Client: The target is a stress responsive A/B barrel domain from Cytophagales: MFVHHVFFWLKSPNDATVRAEFTKALQELVTISTIRQSHIGIPAATNRPVVDNTYAFSLLLMFDNKADHDDYQDDPDHHRFIERCSAWWERVQVYDAVETD

The starting nanobody, numbered sequentially along the chain, is: QVQLVESGGGLVQAGGSLRLSCAASGFTVPPDNMHWYRQAPGKEREWVAAISLGRGKTHYADSVKGRFTISRDNAKNTVYLQMNSLKPEDTAVYYCNVYTWGERGKVEHYWGQGTQVTVSA

The two are predicted to dock like this:
Amino acid sequence: MFVHHVFFWLKSPNDATVRAEFTKALQELVTISTIRQSHIGIPAATNRPVVDNTYAFSLLLMFDNKADHDDYQDDPDHHRFIERCSAWWERVQVYDAVETD
Amino acid sequence: QVQLVESGGGLVQAGGSLRLSCAASGFTVPPDNMHWYRQAPGKEREWVAAISLGRGKTHYADSVKGRFTISRDNAKNTVYLQMNSLKPEDTAVYYCNVYTWGERGKVEHYWGQGTQVTVSA
Repeated sequence: MFVHHVFFWLKSPNDATVRAEFTKALQELVTISTIRQSHIGIPAATNRPVVDNTYAFSLLLMFDNKADHDDYQDDPDHHRFIERCSAWWERVQVYDAVETD
Repeated sequence: QVQLVESGGGLVQAGGSLRLSCAASGFTVPPDNMHWYRQAPGKEREWVAAISLGRGKTHYADSVKGRFTISRDNAKNTVYLQMNSLKPEDTAVYYCNVYTWGERGKVEHYWGQGTQVTVSA
């Protein structure tokens, strides 16, 4: 299992039109066939000091393996997402993880 | 500095063929993928084809599948679009595009100036 977890900070985080379009783009992105499971989220209204709740969107993708993740990265729908949405974000943070041995 | 230069456009009759080239230079880190887009007068820019520069995997829009072939020559940093069985609907300015990842996940898009393809009936 390969986990690809992405957090997006938007240039205009309170712009309802941008947020609606970003949500729609994420919903289209998660239809890419190599994705096993997905979650599209926002901060969960938790506030402990260890919680980073400053992002606008959380995208969690699970793949069977690294090769399926690499195929997702090359998928034209992934490139269309970057072209459509990259002007809206000011920061992206990615955490990629595999199971422990 | 980063440059993308398209060439190979022109006027061709329907059913004819053209081969476009996109030469890339000035990248400090090679881009992962190269893309062809096209834009007809009065229409939105449309994605056409993509190739992974490392893995060689190719992708096509449904409107061009079976007629267009994207390929690469990594030694020349050049990507090609072989366009066969051209239709008047393929008339457009064709652009090549790459993007790169920068600090904090910023994306920089690079576009060539475009090459005109005109397909007459």

Consultant: Every structure and binding outcome here is computed, not measured.

Client: Should the binder mutation R55W go into affinity maturation?

Consultant: No, it is predicted to undermine binding. In CDR2, R55 forms salt bridges with the target's D71 and D74 and hydrogen-bonds to the backbone of D70. Tryptophan keeps no stable contact, so this acidic patch seems to favor a positive charge over aromatic bulk.

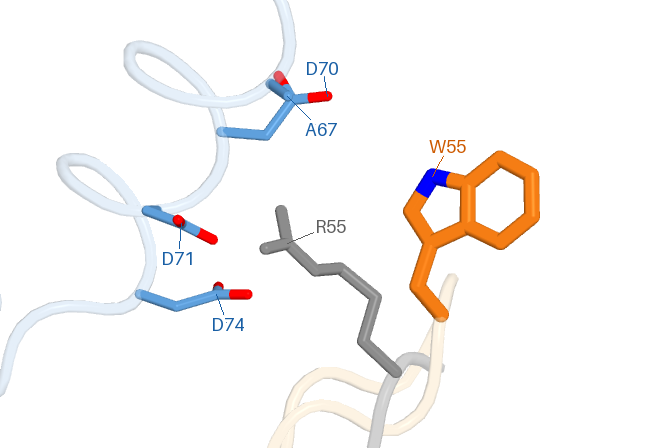
R55W beside target D70, D71 and D74, with the old side chain gray, the new one orange and target residues blue. In every panel, a dashed line is a polar contact in that particular model; the description keeps to bonds found in a majority of the models.

Client: In what direction, if any, would N33Y/Y99S move binding?

Consultant: Downward, as modelled. N33 in CDR1 and Y99 in CDR3 both hydrogen-bond to the target's H79. Y33 merely rests against it, while S99 loses its hold on both H79 and neighboring I82. The binder's Y37 and R45 also let go of target E83. Either mutation could be responsible.

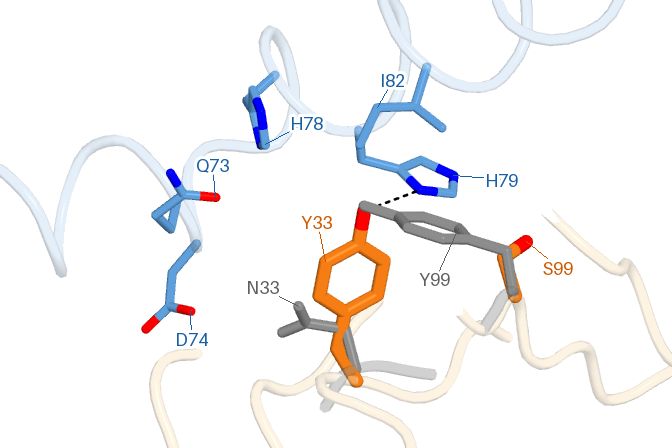
N33Y/Y99S near target D74, H79 and I82.

Client: Is Y99A a gain-of-affinity mutation?

Consultant: No, predicted affinity drops sharply, and no reliable binding pose emerges. The tyrosine ring lies against H79 and I82 on a target helix, and alanine is probably too short to cover them.

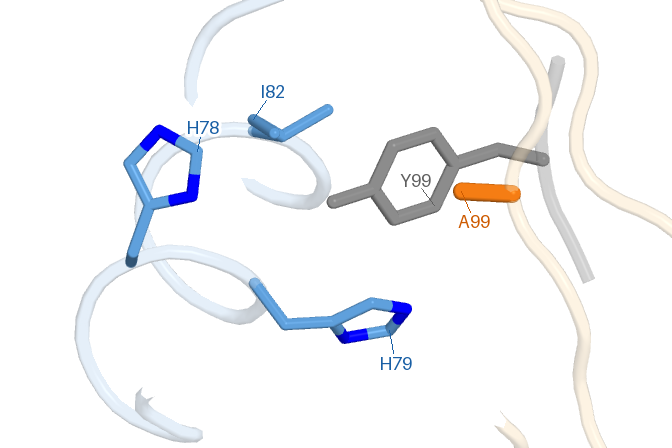
Y99A near target H78, H79 and I82.

Client: Describe the change in predicted affinity from V107S.

Consultant: It falls steeply, leaving the pose uncertain. V107 in CDR3 nestles against the target's I82, S86 and W89. That largely greasy surface presumably suits valine better than a small, polar serine.

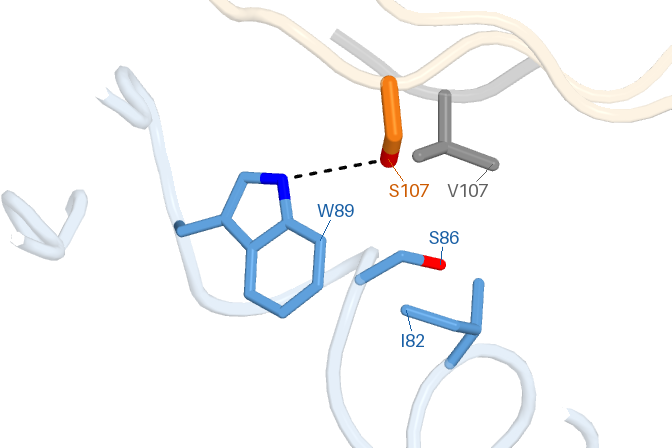
V107S with target I82, S86 and W89.

Client: What is your verdict on S52G/V107F: a help, a hindrance or neither?

Consultant: A major predicted hindrance, with no dependable pose. S52 in CDR2 only grazes target D74. Phenylalanine may be too bulky for valine's place by target I82 and W89, but glycine could also loosen CDR2, and the effects can't be separated.

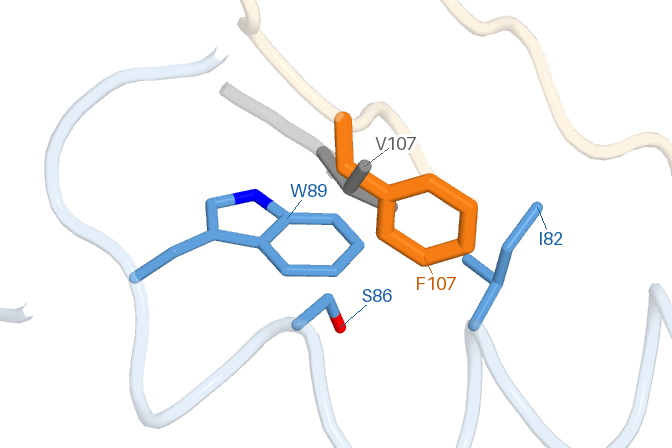
V107F with target I82, S86 and W89.

Client: Should V107D go into the maturation round?

Consultant: No, it is expected to damage binding badly, and the mutant finds no convincing pose. Putting a carboxylate where valine meets the target's I82 and W89 would likely cost it water without offering a compensating partner.

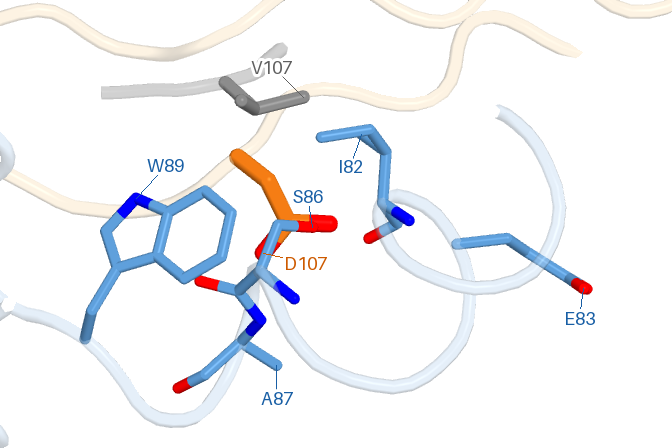
V107D laid onto the earlier design's pose, near target I82, E83, S86 and W89.

Client: Which way, if any, would S52T/H109P move binding?

Consultant: Far downward in the prediction, with the pose unresolved. H109 in CDR3 leans on the target's I82 and E83 and hydrogen-bonds to S86. Proline would give up that ring and might distort the backbone, though threonine's extra branch near target D74 could contribute too.

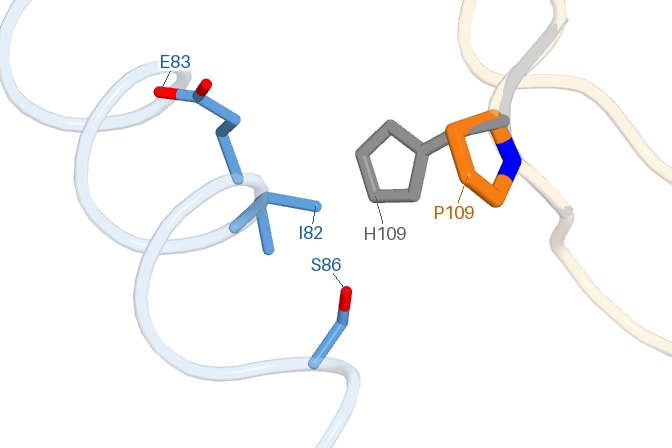
H109P laid onto the earlier design's pose, beside target I82, E83 and S86.

Client: Does G105S gain affinity?

Consultant: No, it reduces predicted affinity, and its placement is uncertain. G105 in CDR3 hydrogen-bonds to target W89 through its backbone. Glycine can adopt angles that other residues find strained, which this loop may need.

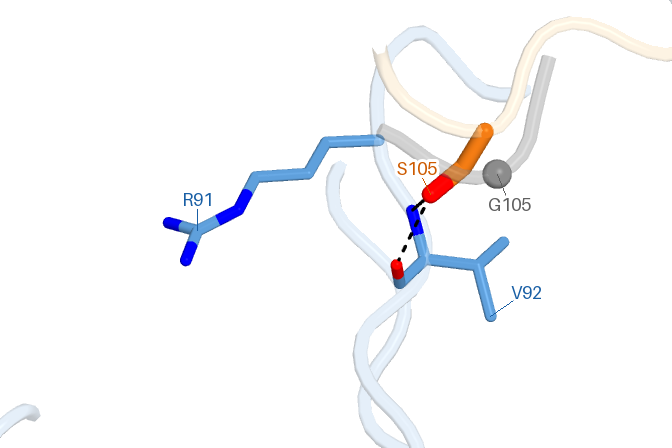
G105S near target R91 and V92.

Client: Describe what R104Q/G105N does to predicted affinity.

Consultant: It falls a long way, and no trustworthy pose remains. The binder's R104 lies against target R91, despite their like charges, and pairs backbone to backbone with V92 in that strand. Losing the adjacent glycine again is a plausible cause, but glutamine's share is unknown.

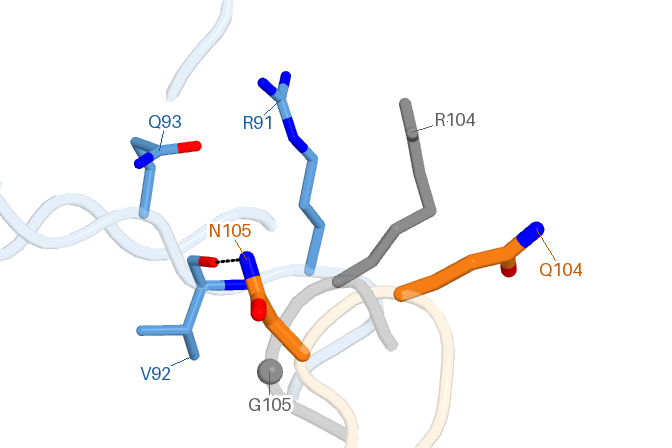
R104Q/G105N beside target R91, V92 and Q93.

Client: Is R104E a help, a hindrance or neither?

Consultant: Neither, according to the predictions. Glutamate removes the like-charge pairing while still touching target R91 and bonding to the backbone of V92. The binder's K106 gains contact with target E90, while Y99 stops packing against H79. Charge alone doesn't seem decisive here.

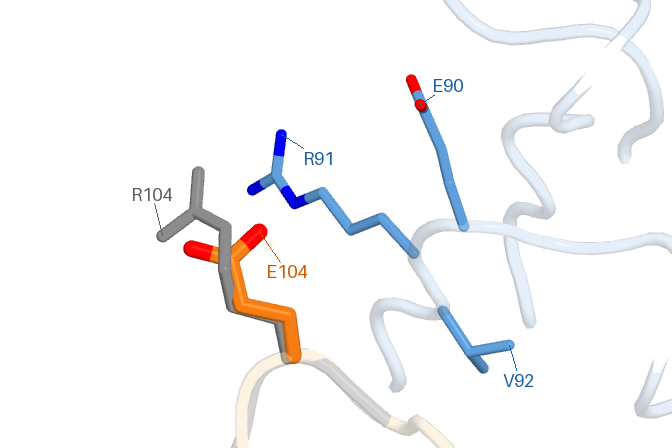
R104E with target E90, R91 and V92.

Client: Should S52D go into affinity maturation?

Consultant: It's optional, as predicted binding is about unchanged. Aspartate makes fuller contact with target D74 than serine does, but brings two negative charges together, and the binder's Y37 loses touch with target E83. These effects may roughly cancel.

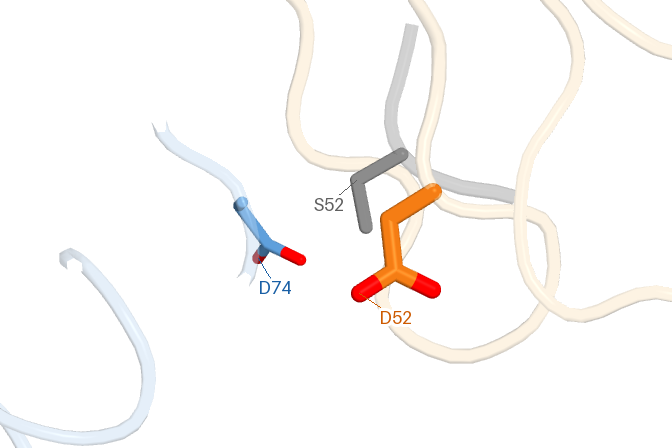
S52D beside target D74.

Client: In what direction, if any, would Y99F/R104K move binding?

Consultant: It stays about level in the model. F99 gives up the hydrogen bond to target H79 but still covers H79 and I82, suggesting that the hydroxyl is dispensable. K104 keeps the contacts with target R91 and V92. Elsewhere, the binder's R45 loses its salt bridge to E83, and R55 its hydrogen bond to D70.

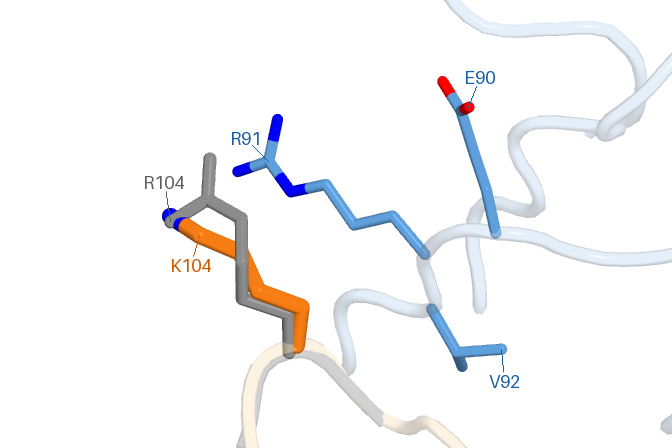
R104K with target E90, R91 and V92.

Client: Is Y99R a gain-of-affinity mutation?

Consultant: No, computed affinity is much lower, with no credible pose. Arginine has length, but its charged tip is probably a poor replacement for a ring lying over the target's H79 and I82.

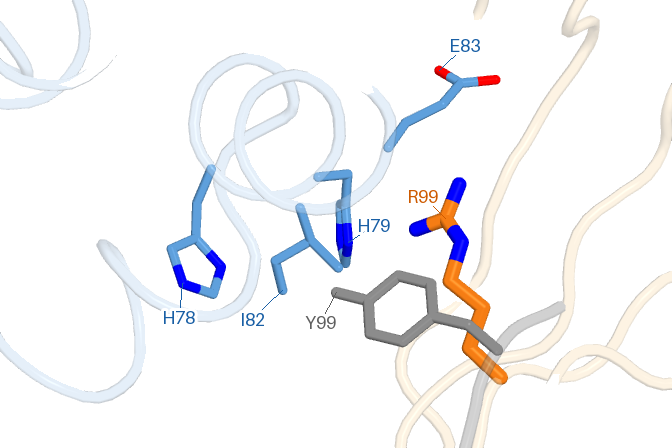
Y99R near target H79, I82 and E83.

Client: Describe the change in predicted affinity with R104P.

Consultant: It plunges, and the binder can't be placed with confidence. Proline lacks a backbone NH and restricts the chain's shape, either of which could break the pairing with target V92 that arginine, glutamate and lysine all preserve.

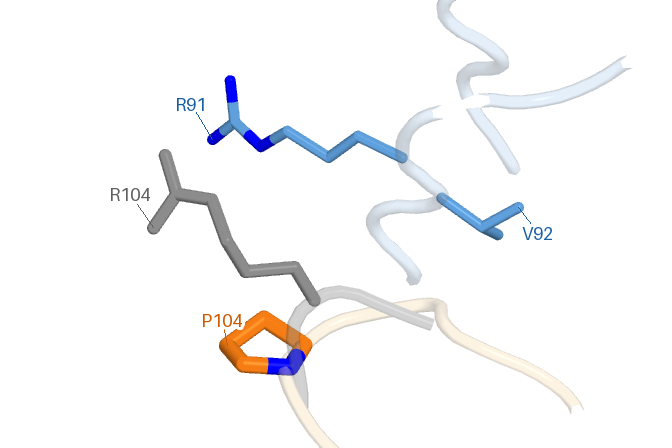
R104P beside target R91 and V92.

Client: What is your verdict on G54R/R104L?

Consultant: A predicted help, and it replaces the starting design as the running best. L104 keeps the backbone bond to target V92 and lies against R91 without repelling it. In CDR2, neither G54 nor R54 makes a stable contact in this comparison, though the binder's N33 gains a hydrogen bond to target D74. Leucine may suit the hydrocarbon stem of R91, and R54 may favor the acidic patch from a distance, but neither can take sole credit.

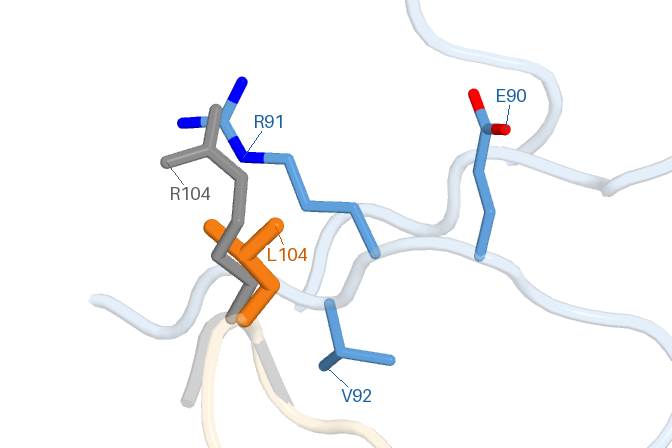
R104L with target E90, R91 and V92.

Client: With G54R/R104L carried forward, should Y99L go in too?

Consultant: It's optional, since modelled binding barely changes, and the running best keeps tyrosine. In this design, both side chains simply pack against the target's H79 and I82, so a sizeable hydrophobic group appears sufficient. The binder's H109 does lose contact with I82.

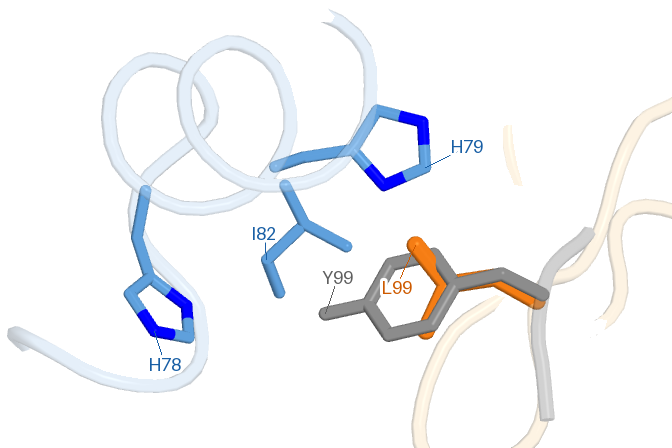
Y99L near target H78, H79 and I82.

Client: Which way, if any, would N33S/Y99L move binding?

Consultant: Downward, by prediction. L99 still covers target H79 and I82, but S33 loses asparagine's hydrogen bond to D74. The binder's K57 gains packing against target D71, and H109 again leaves I82. Since Y99L alone is neutral, the shorter serine is the likely cause.

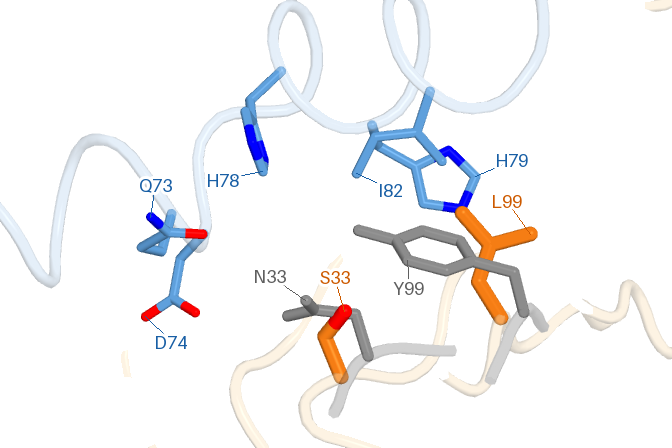
N33S/Y99L near target D74, H79 and I82.

Client: Is H109F a gain-of-affinity mutation?

Consultant: Yes, predicted affinity improves, making this the running best. Phenylalanine gives up the hydrogen bond to target S86 but stays against I82 and E83, where its greasier ring probably fits better. The binder's N33 and K57 also gain packing against target D74 and D71, respectively.

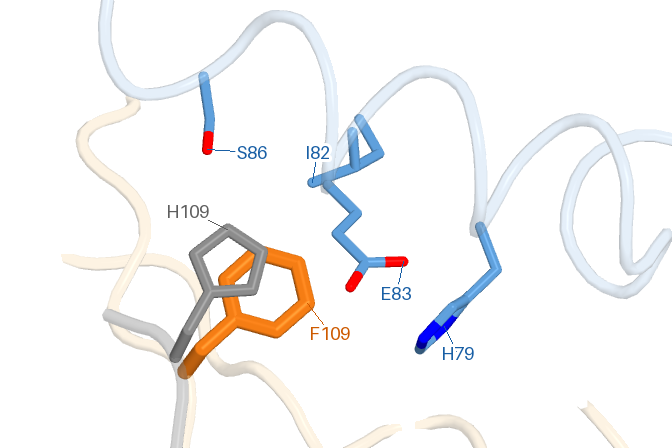
H109F with target I82, E83 and S86.

Client: With H109F kept as well, describe the change in predicted affinity from V107N.

Consultant: It falls heavily. Asparagine forms a hydrogen bond to target S86 but loses valine's packing against I82 and S86. A polar bond is apparently a poor exchange for that nonpolar fit.

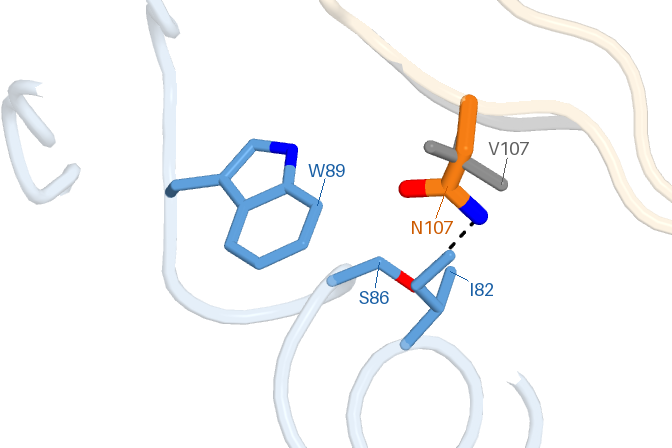
V107N with target I82, S86 and W89.

Client: Which design comes out best overall?

Consultant: G54R/R104L/H109F, which is predicted to bind far better than the start, although its modelled interface is only moderately confident. Its sequence is: QVQLVESGGGLVQAGGSLRLSCAASGFTVPPDNMHWYRQAPGKEREWVAAISLRRGKTHYADSVKGRFTISRDNAKNTVYLQMNSLKPEDTAVYYCNVYTWGELGKVEFYWGQGTQVTVSA

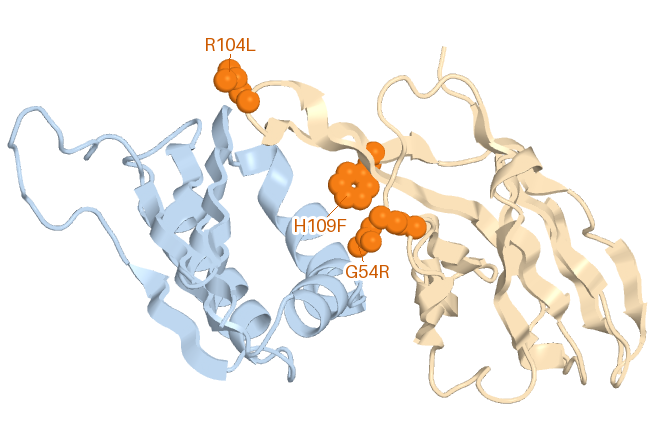
The whole final complex, with the target pale blue, the binder pale orange and side chains that differ from the start as orange spheres.

Client: What does this target want from a binder?

Consultant: The predictions favor hydrophobic cover around the target's I82, supplied by the binder's Y99, W101, V107 and F109. Position 99 takes tyrosine, phenylalanine or leucine, position 107 does best with valine, and phenylalanine beats histidine at 109.

At the target's acidic D70, D71 and D74, they favor positive charges and hydrogen-bond donors. The binder's R55 and K57 form salt bridges there, and N33 bonds to D74. In the final model, R54 also bridges to D70, though it sits near the target's positive K66. The binder's H35, Y37 and N97 hydrogen-bond to target H79, and R45 pairs with E83, but these four go untested.

Along the target's W89 to V92, they favor intact backbone bonds, with glycine at binder position 105. Position 104 tolerates either charge and carries leucine in the best design.

They argue against small or charged residues at 99, polar ones at 107, proline at 104, tryptophan at 55 and probably serine at 33. Phenylalanine at 107 and proline at 109 are also suspect, though each appears only alongside another mutation.